Biochemist: The target is an N-terminal phage integrase SAM-like domain-containing protein from Bacillota, possibly just one domain of it: MTFADFIQLYMKDFEERVKPSTKANKVHPIELKIILFFGKKVLEGIKPTDVHKWQNELKNYRNKNSEGYSETYLRSINNQLTAIFNYAVKYYGLKENPCHKAGTSL

The starting design is a 71-residue minibinder: DDALDEIADLFEQSDEAGQEAFYELVFSMNRTDDDGSLERVYNALSKEYPDIADKISKVFKLLLKYRRERR

Folding the sequences together gives this model.
């Protein structure tokens, strides 16, 4: 099962628990970045080094005005990815959360 | 990733049907590295949702730009 296949199941589970107005807010730049970076990877094959590489990409990103993401936003992104993998460990048979061994505190 | 920020803006401007079409493009991009396969999905979505075909085209082009930047 790829990460993209898993995230569709994850999002469906939250759709059943979330009000329609909150549902409209589920399409955040955070979710797009997560889906597009990890989506082709096999869920069980995602390693702490993959997470670390992704975190570094986000930290180094600069927009057209040479502005980076705020520390609060980076922390929110990391928290959301951690929660997604915790859900996979708890309900979908993933052995361990790769975010726990990535070695960064965004 | 200016492209991802632009895609997010298009999502925010769109109703539920538009957002579902944009999700299909995003997930299709993750299912294959083949630009032709993504283009076939884009064409099918444009036929299914003619009222938002211009926005679907913009999302498709931005996804291709995003993929090119990461190659």
């Amino acid at each position: 099962m790829t990460f993209a296949d898993f995230i569709q199941l994850y999002m469906k589970d939250f759709e059943e628990r979330v009000k329609p107005s909150t549902k409209a807010n589920k399409v955040h730049p955070i979710e797009l970045k997560i889906i597009l970076f990890f989506g082709k990877k096999v869920l069980e094959g995602i390693k702490p080094t993959d997470v670390h590489k992704w975190q570094n990409e986000l930290k180094n990103y600069r927009n057209k005005n040479s502005e980076g993401y705020s520390e609060t936003y980076l922390r929110s992104i990391n928290n959301q990815l951690t929660a997604i993998f915790n859900y996979a460990v708890k309900y979908y048979g993933l052995k361990e959360n790769p975010c726990h061994k990535a070695g960064t505190s965004l | 990733d200016d492209a991802l920020d632009e895609i997010a803006d298009l999502f925010e401007q769109s109703d539920e049907a538009g957002q579902e079409a944009f999700y299909e493009l995003v997930f299709s991009m993750n299912r294959t590295d083949d630009d032709g396969s993504l283009e076939r999905v884009y064409n099918a979505l444009s036929k299914e949702y003619p009222d938002i075909a211009d926005k679907i085209s913009k999302v498709f082009k931005l996804l291709l730009k995003y993929r090119r930047e990461r190659r």

How does it sit?

Structural biologist: Mainly on its first two helices. Binder Leu4, Ile7, Phe11 and Val26 cover a hydrophobic stretch around target Leu32, Ile35 and Leu36, while binder Phe27 reaches target Ala4, Ile7 and Gln8. Binder Asp33 and Arg70 form salt bridges with target Lys40 and Glu57. All structures and binding outcomes here are computed, not measured.

Biochemist: The first step mutates the binder's aspartate 1 to glycine, tyrosine 23 to histidine and asparagine 30 to leucine. Would skipping it mean missing a better binder?

Structural biologist: Yes, predicted binding improves, making this the running best. In helix 2, Leu30 gives up asparagine's hydrogen bond to the target Ile35 backbone and lies against target Ala4, Leu36 and Gly39, a plausible home for a nonpolar group. Gly1 loses its hold on target Tyr61, and His23 loses target Met11. This step alone can't apportion credit.

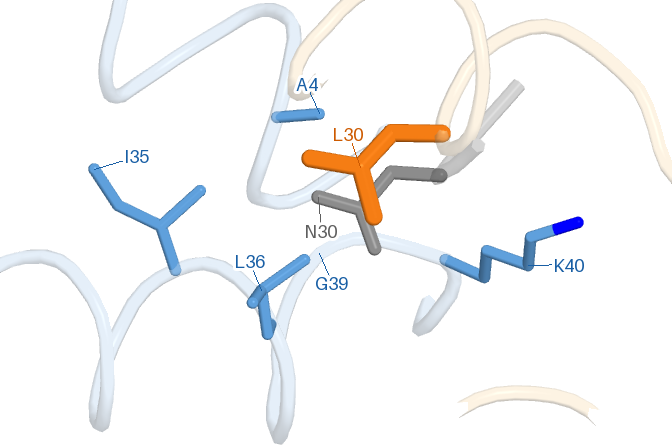
Asparagine 30 to leucine near target Ala4, Leu36 and Gly39, with the old side chain gray, the new orange and target residues blue. Each close-up shows one of several predicted models, with close polar atoms joined by dashes; only those that persist from model to model count as bonds in the text.

Biochemist: How would binding shift with aspartate 2 to asparagine, valine 26 to proline and leucine 30 to methionine?

Structural biologist: It would likely weaken sharply, and no reliable complex emerges. Proline may disrupt helix 2 where Val26 meets target Leu32 and Leu36, but the mutations aren't separated.

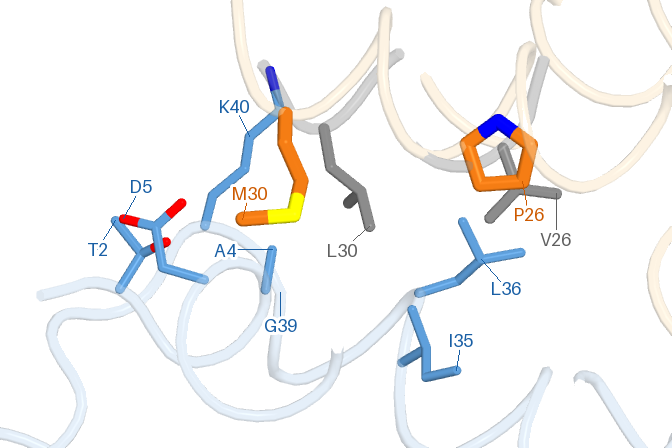
Leucine 30 to methionine and valine 26 to proline, overlaid on the earlier pose near target Ala4, Ile35 and Leu36.

Biochemist: Does binding move with glutamine 19 to leucine?

Structural biologist: It isn't predicted to, so Gln19 stays. Its hydrogen bond to target Asn25 seems dispensable, since leucine loses it and merely grazes target Lys26.

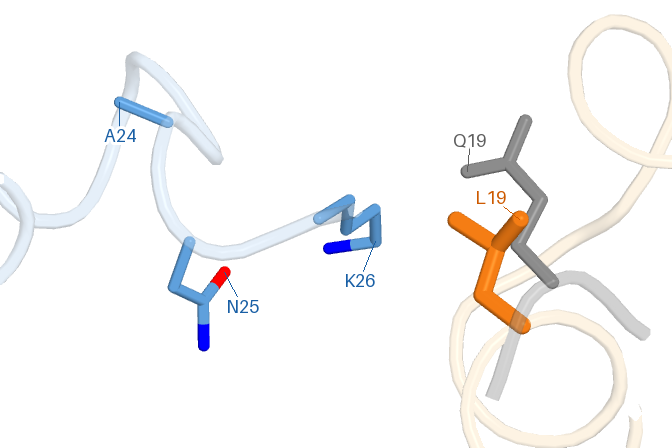
Glutamine 19 to leucine beside target Asn25 and Lys26.

Biochemist: Give me a call on tyrosine 66 to asparagine: keep, cut or indifferent?

Structural biologist: Cut; predicted binding worsens. From helix 4, tyrosine rests on target Leu36 and hydrogen-bonds to its backbone. Asparagine is probably too short to do either well.

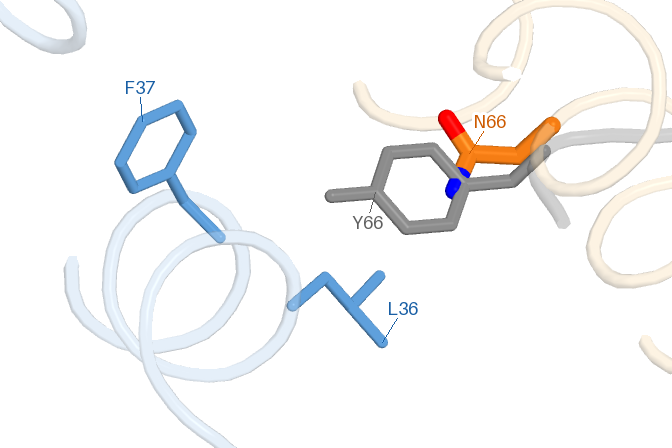
Tyrosine 66 to asparagine near target Leu36 and Phe37.

Biochemist: Would I miss a better binder by dropping aspartate 5 to arginine, isoleucine 7 to valine and arginine 31 to methionine?

Structural biologist: No, drop the set; predicted binding falls steeply, with no dependable pose. Binder Asp5 pairs with target Lys33 and hydrogen-bonds to target Tyr69, so reversing its charge is a suspect. Valine could also loosen position 7's contact with target Leu32, whereas binder Arg31 only brushes target Gln8.

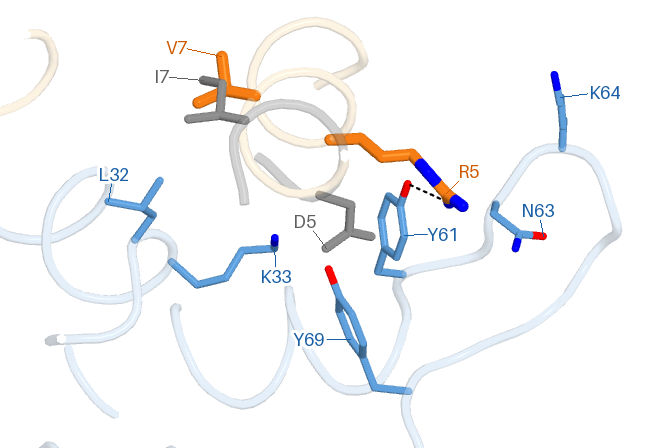
Aspartate 5 to arginine and isoleucine 7 to valine near target Leu32, Lys33 and Tyr69.

Biochemist: What if the binder takes on alanine 8 to glutamate?

Structural biologist: Binding would probably strengthen, and this becomes the running best. In helix 1, alanine simply touches target Pro29. Glutamate reaches target Leu32, hydrogen-bonds to its backbone and forms a salt bridge with target Lys33. That apparently outweighs the like charge of nearby target Glu31.

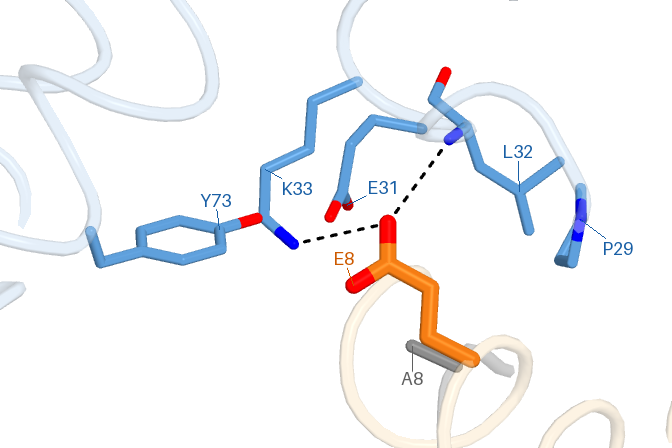
Alanine 8 to glutamate among target Pro29, Glu31, Leu32 and Lys33.

Biochemist: Can you tell me how binding shifts, if at all, with aspartate 15 to glutamate?

Structural biologist: Predicted binding holds level, so Asp15 stays. Neither acid makes lasting target contact from this loop.

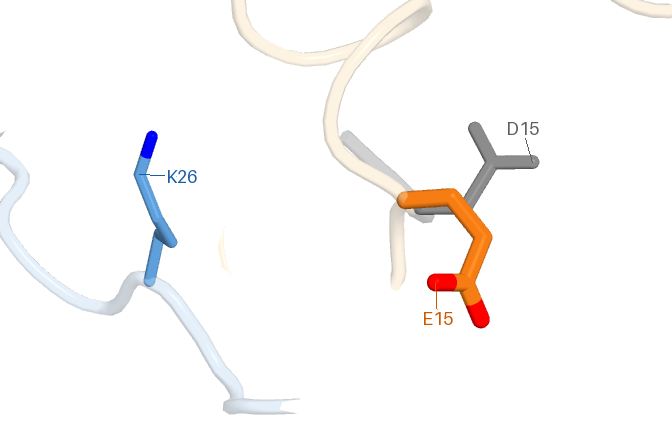
Aspartate 15 to glutamate, shown with target Lys26.

Biochemist: Keep, cut or indifferent on phenylalanine 27 to leucine?

Structural biologist: Cut; predicted binding is much worse. The ring on helix 2 spans target Ala4, Ile7, Gln8, Met11 and Ile35, and of these leucine retains only Gln8. Hydrophobicity alone seems insufficient without the broad ring.

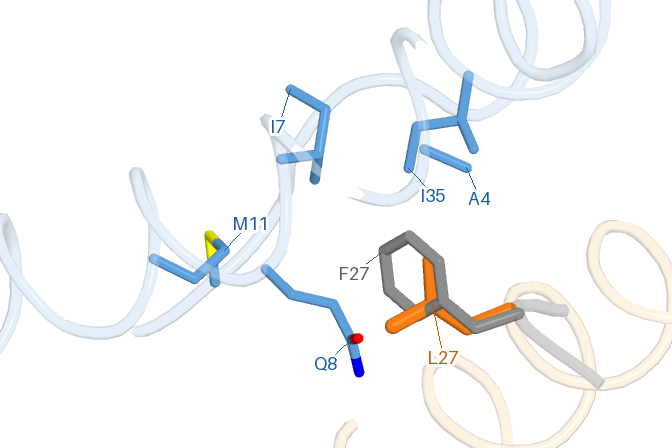
Phenylalanine 27 to leucine amid target Ala4, Ile7, Gln8, Met11 and Ile35.

Biochemist: I'm tempted to drop leucine 30 to alanine. Would I miss a better binder?

Structural biologist: No, predicted binding declines. Leucine now covers target Ala4, Leu36, Gly39 and Lys40, while alanine meets only target Ile35. A new salt bridge from binder Arg31 to target Asp5 apparently can't compensate.

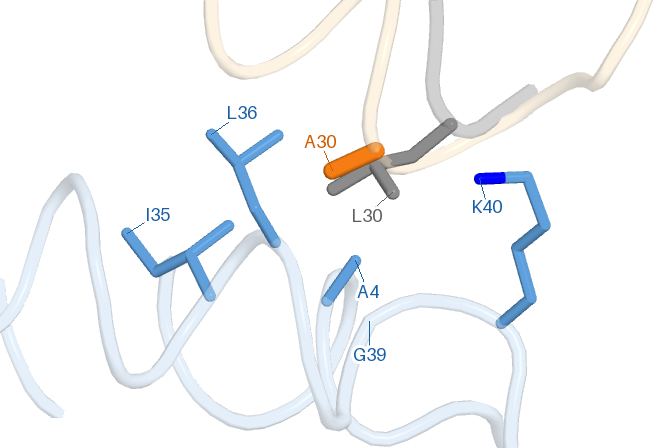
Leucine 30 to alanine near target Ala4, Ile35, Leu36 and Gly39.

Biochemist: How would binding respond to phenylalanine 27 to arginine?

Structural biologist: It would likely weaken greatly. Arginine hardly engages the ring's site, just skimming target Gln8 and Asn25. Like leucine, it seems unable to fill that largely nonpolar surface, and its charge is a poor match.

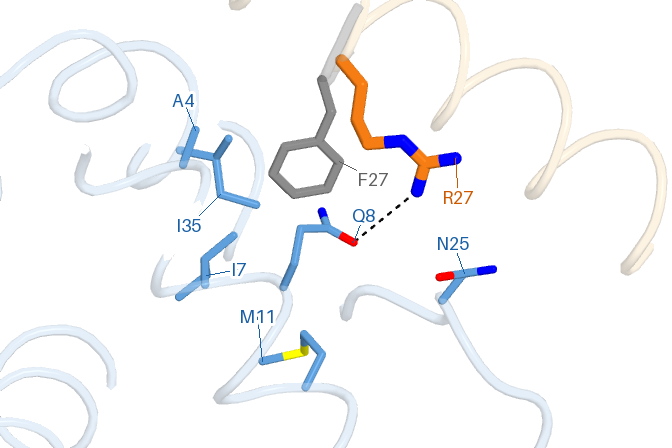
Phenylalanine 27 to arginine near target Gln8, Met11, Asn25 and Ile35.

Biochemist: How does binding shift with glycine 1 to tyrosine, glutamate 8 to asparagine and serine 14 to glutamate?

Structural biologist: Downward, by prediction, so none is kept. Tyr1 spreads over target Lys33, Glu57, Leu58, Tyr61 and Tyr69, but Asn8 trades glutamate's links to target Leu32 and Lys33 for a hydrogen bond to target Glu31. Position 14 stays clear of the target. Losing Glu8 may be the cost, though it isn't isolated.

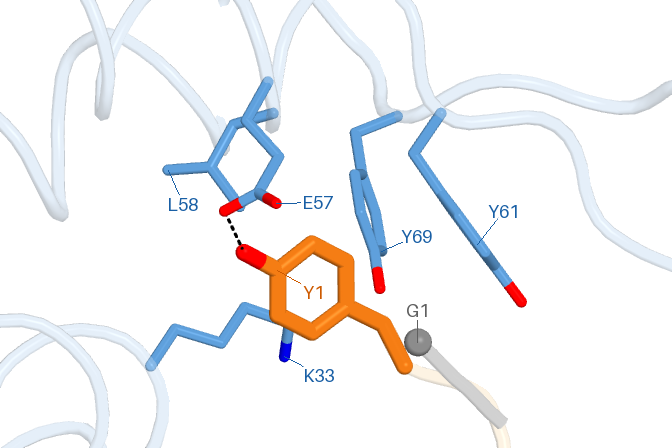
Glycine 1 to tyrosine near target Lys33, Glu57, Tyr61 and Tyr69.

Biochemist: Your call on leucine 30 to asparagine?

Structural biologist: Cut; predicted binding worsens. Restoring the original residue keeps contact with target Ala4 and Gly39 but loses target Leu36 and Lys40. That supports leucine as a contributor in the first step.

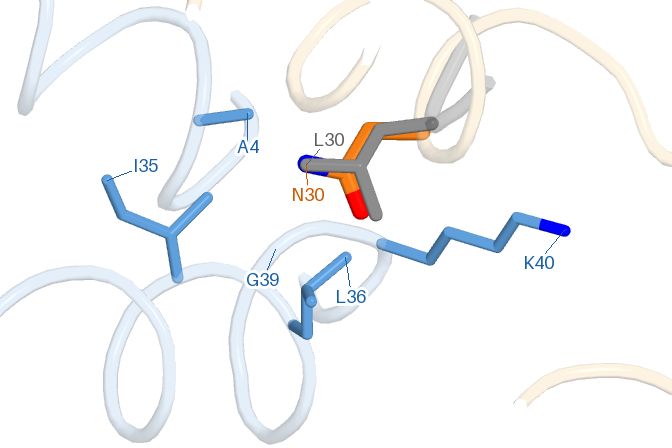
Leucine 30 to asparagine beside target Ala4, Leu36, Gly39 and Lys40.

Biochemist: Would passing over leucine 30 to tyrosine cost me a better binder?

Structural biologist: No, predicted binding drops heavily, and the pose is too uncertain to read. Tyrosine may be too bulky beside target Ala4 and Gly39. With alanine and asparagine also poorer, the site seems to want a medium-sized nonpolar group.

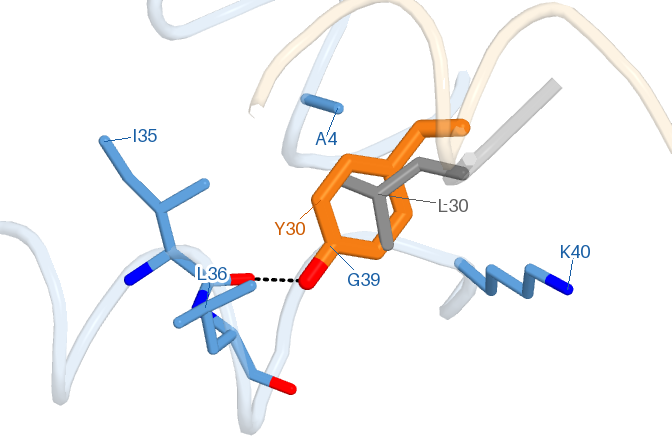
Leucine 30 to tyrosine near target Ala4, Leu36 and Gly39.

Biochemist: What would leucine 4 to glutamate, serine 14 to leucine and valine 26 to methionine do?

Structural biologist: Binding would probably not shift, so the running best stands. Glu4 keeps target Lys33 but loses target Leu36, Met26 adds target Ile35, and Leu14 finds no partner. A loss and a gain might cancel.

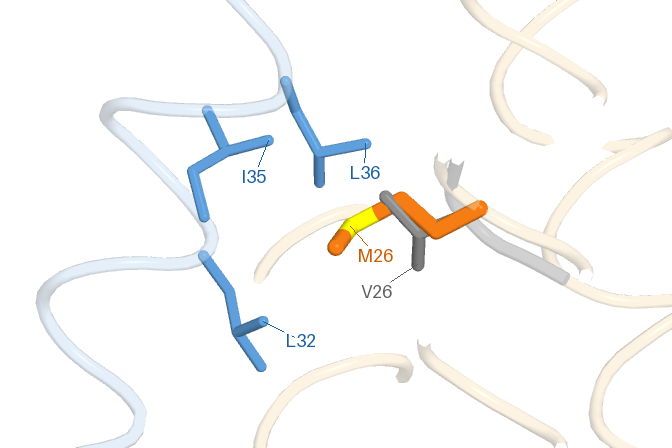
Valine 26 to methionine against target Leu32, Ile35 and Leu36.

Biochemist: Does binding change with serine 14 to tryptophan?

Structural biologist: It shifts downward in the prediction, and Ser14 stays. Neither residue holds the target from this loop. Binder Gly1 and Glu8 lose hydrogen bonds, but the contacts offer no direct explanation.

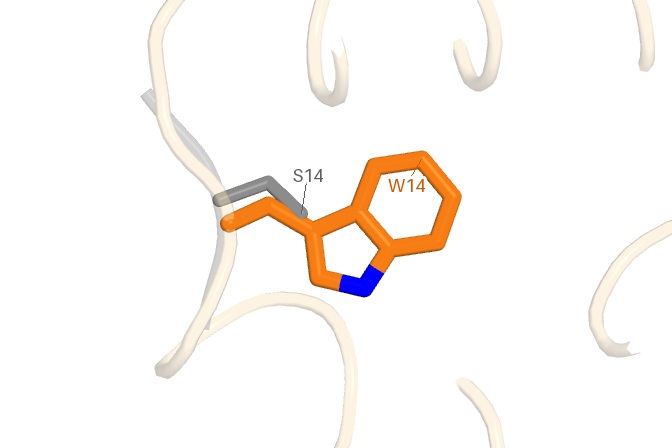
Serine 14 to tryptophan, with no target residue close enough to draw.

Biochemist: Keep, cut or indifferent on histidine 23 to tyrosine?

Structural biologist: Keep; predicted binding improves, giving a new running best. Histidine by now touches only target Met11. Tyrosine also reaches target Pro29 and Ile35 and hydrogen-bonds to the target Ile30 backbone, probably through its hydroxyl. This restores the starting residue, so the first step may have gained despite histidine.

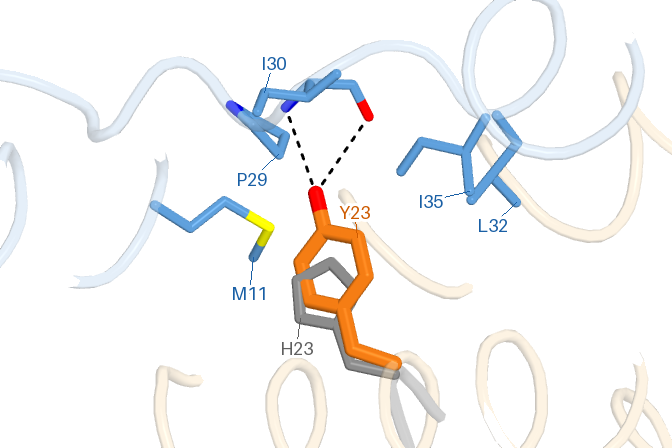
Histidine 23 to tyrosine near target Met11, Pro29, Ile30 and Ile35.

Biochemist: Suppose I drop aspartate 2 to serine, methionine 29 to leucine and aspartate 33 to glutamate. Do I miss a better binder?

Structural biologist: No, predicted binding is about the same, so they're left out. Ser2 keeps the backbone hydrogen bond to target Tyr61, though not the side-chain one. Position 29 remains marginal, and Glu33 preserves the salt bridge to target Lys40.

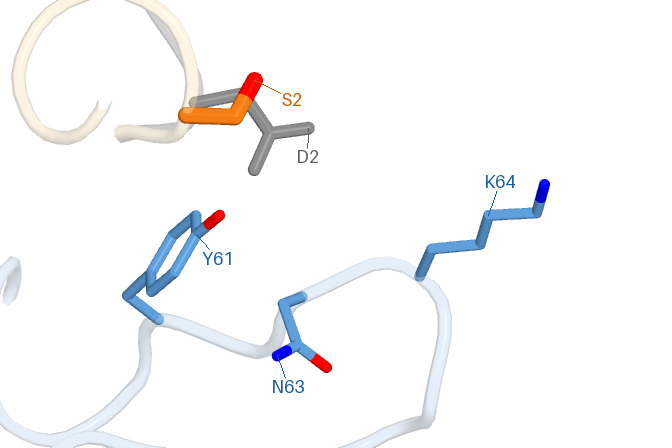
Aspartate 2 to serine near target Tyr61, Asn63 and Lys64.

Biochemist: How would binding fare with tyrosine 23 to phenylalanine, leucine 30 to valine and arginine 70 to lysine?

Structural biologist: It would likely weaken, so the running best holds. Phe23 still meets target Met11 and Ile35 but has no hydroxyl for the target Ile30 backbone. Val30 stays well engaged, while Lys70 loses the salt bridge to target Glu57. Either polar loss could matter.

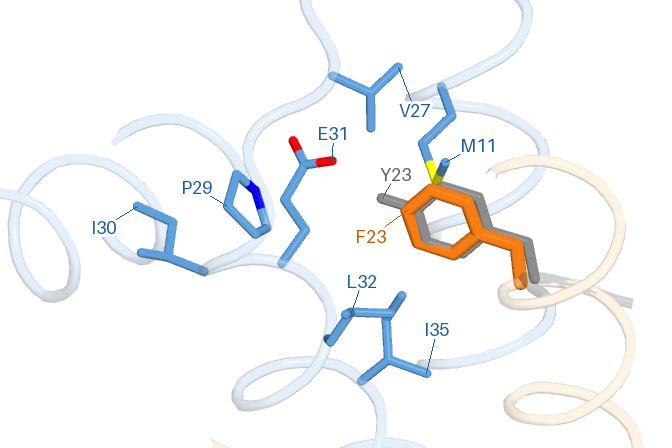
Tyrosine 23 to phenylalanine near target Met11, Ile30, Leu32 and Ile35.

Biochemist: How does binding shift, if at all, with leucine 4 to valine?

Structural biologist: Upward, as modelled, and valine is kept. It retains target Lys33 and Leu36 and adds target Leu32. Binder Tyr66 regains its hydrogen bond to the target Leu36 backbone, although binder Val26 and Leu30 slip off that residue. The shorter side chain may let helix 1 settle more snugly.

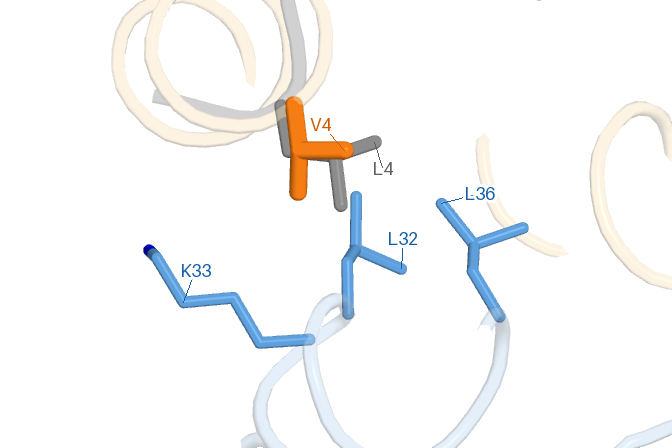
Leucine 4 to valine against target Leu32, Lys33 and Leu36.

Biochemist: Which design comes out best overall?

Structural biologist: That one, with a confidently modelled interface and far better predicted binding than the start. It carries aspartate 1 to glycine, leucine 4 to valine, alanine 8 to glutamate and asparagine 30 to leucine: GDAVDEIEDLFEQSDEAGQEAFYELVFSMLRTDDDGSLERVYNALSKEYPDIADKISKVFKLLLKYRRERR

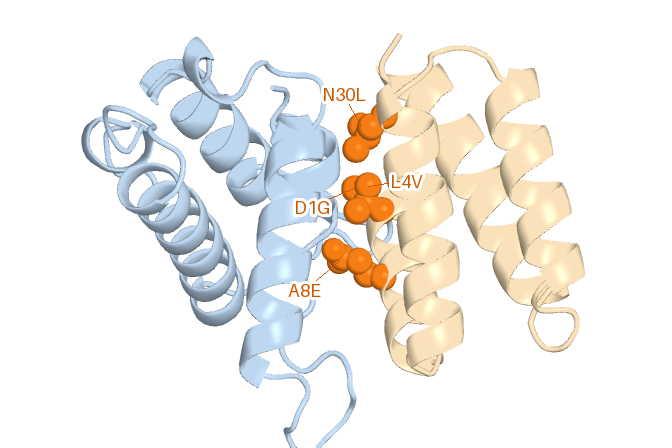
The final complex, with the target pale blue, the binder pale orange and side chains that differ from the start as orange spheres.

Biochemist: So what does this target want from a binder?

Structural biologist: The predictions favor a closely fitted hydrophobic face. Binder Phe27 supplies a broad ring for the surface around target Ile7, Met11 and Ile35, and Leu30 a medium-sized nonpolar group beside target Ala4 and Gly39. Binder Val4, Ile7, Phe11 and Val26 gather on target Leu32. Tyrosines at binder positions 23 and 66 combine packing with hydrogen bonds to the target backbone.

Around that face, they favor binder Glu8 opposite target Lys33. Binder Asp5 pairs with that lysine too, and binder Asp33 and Arg70 with target Lys40 and Glu57, though none of those is tested alone.

They argue against leucine or arginine at binder position 27, tiny, polar or bulky residues at 30, a short side chain at 66, and tryptophan at 14. Proline at 26 and a positive charge at 5 are suspect, but appear only alongside other mutations.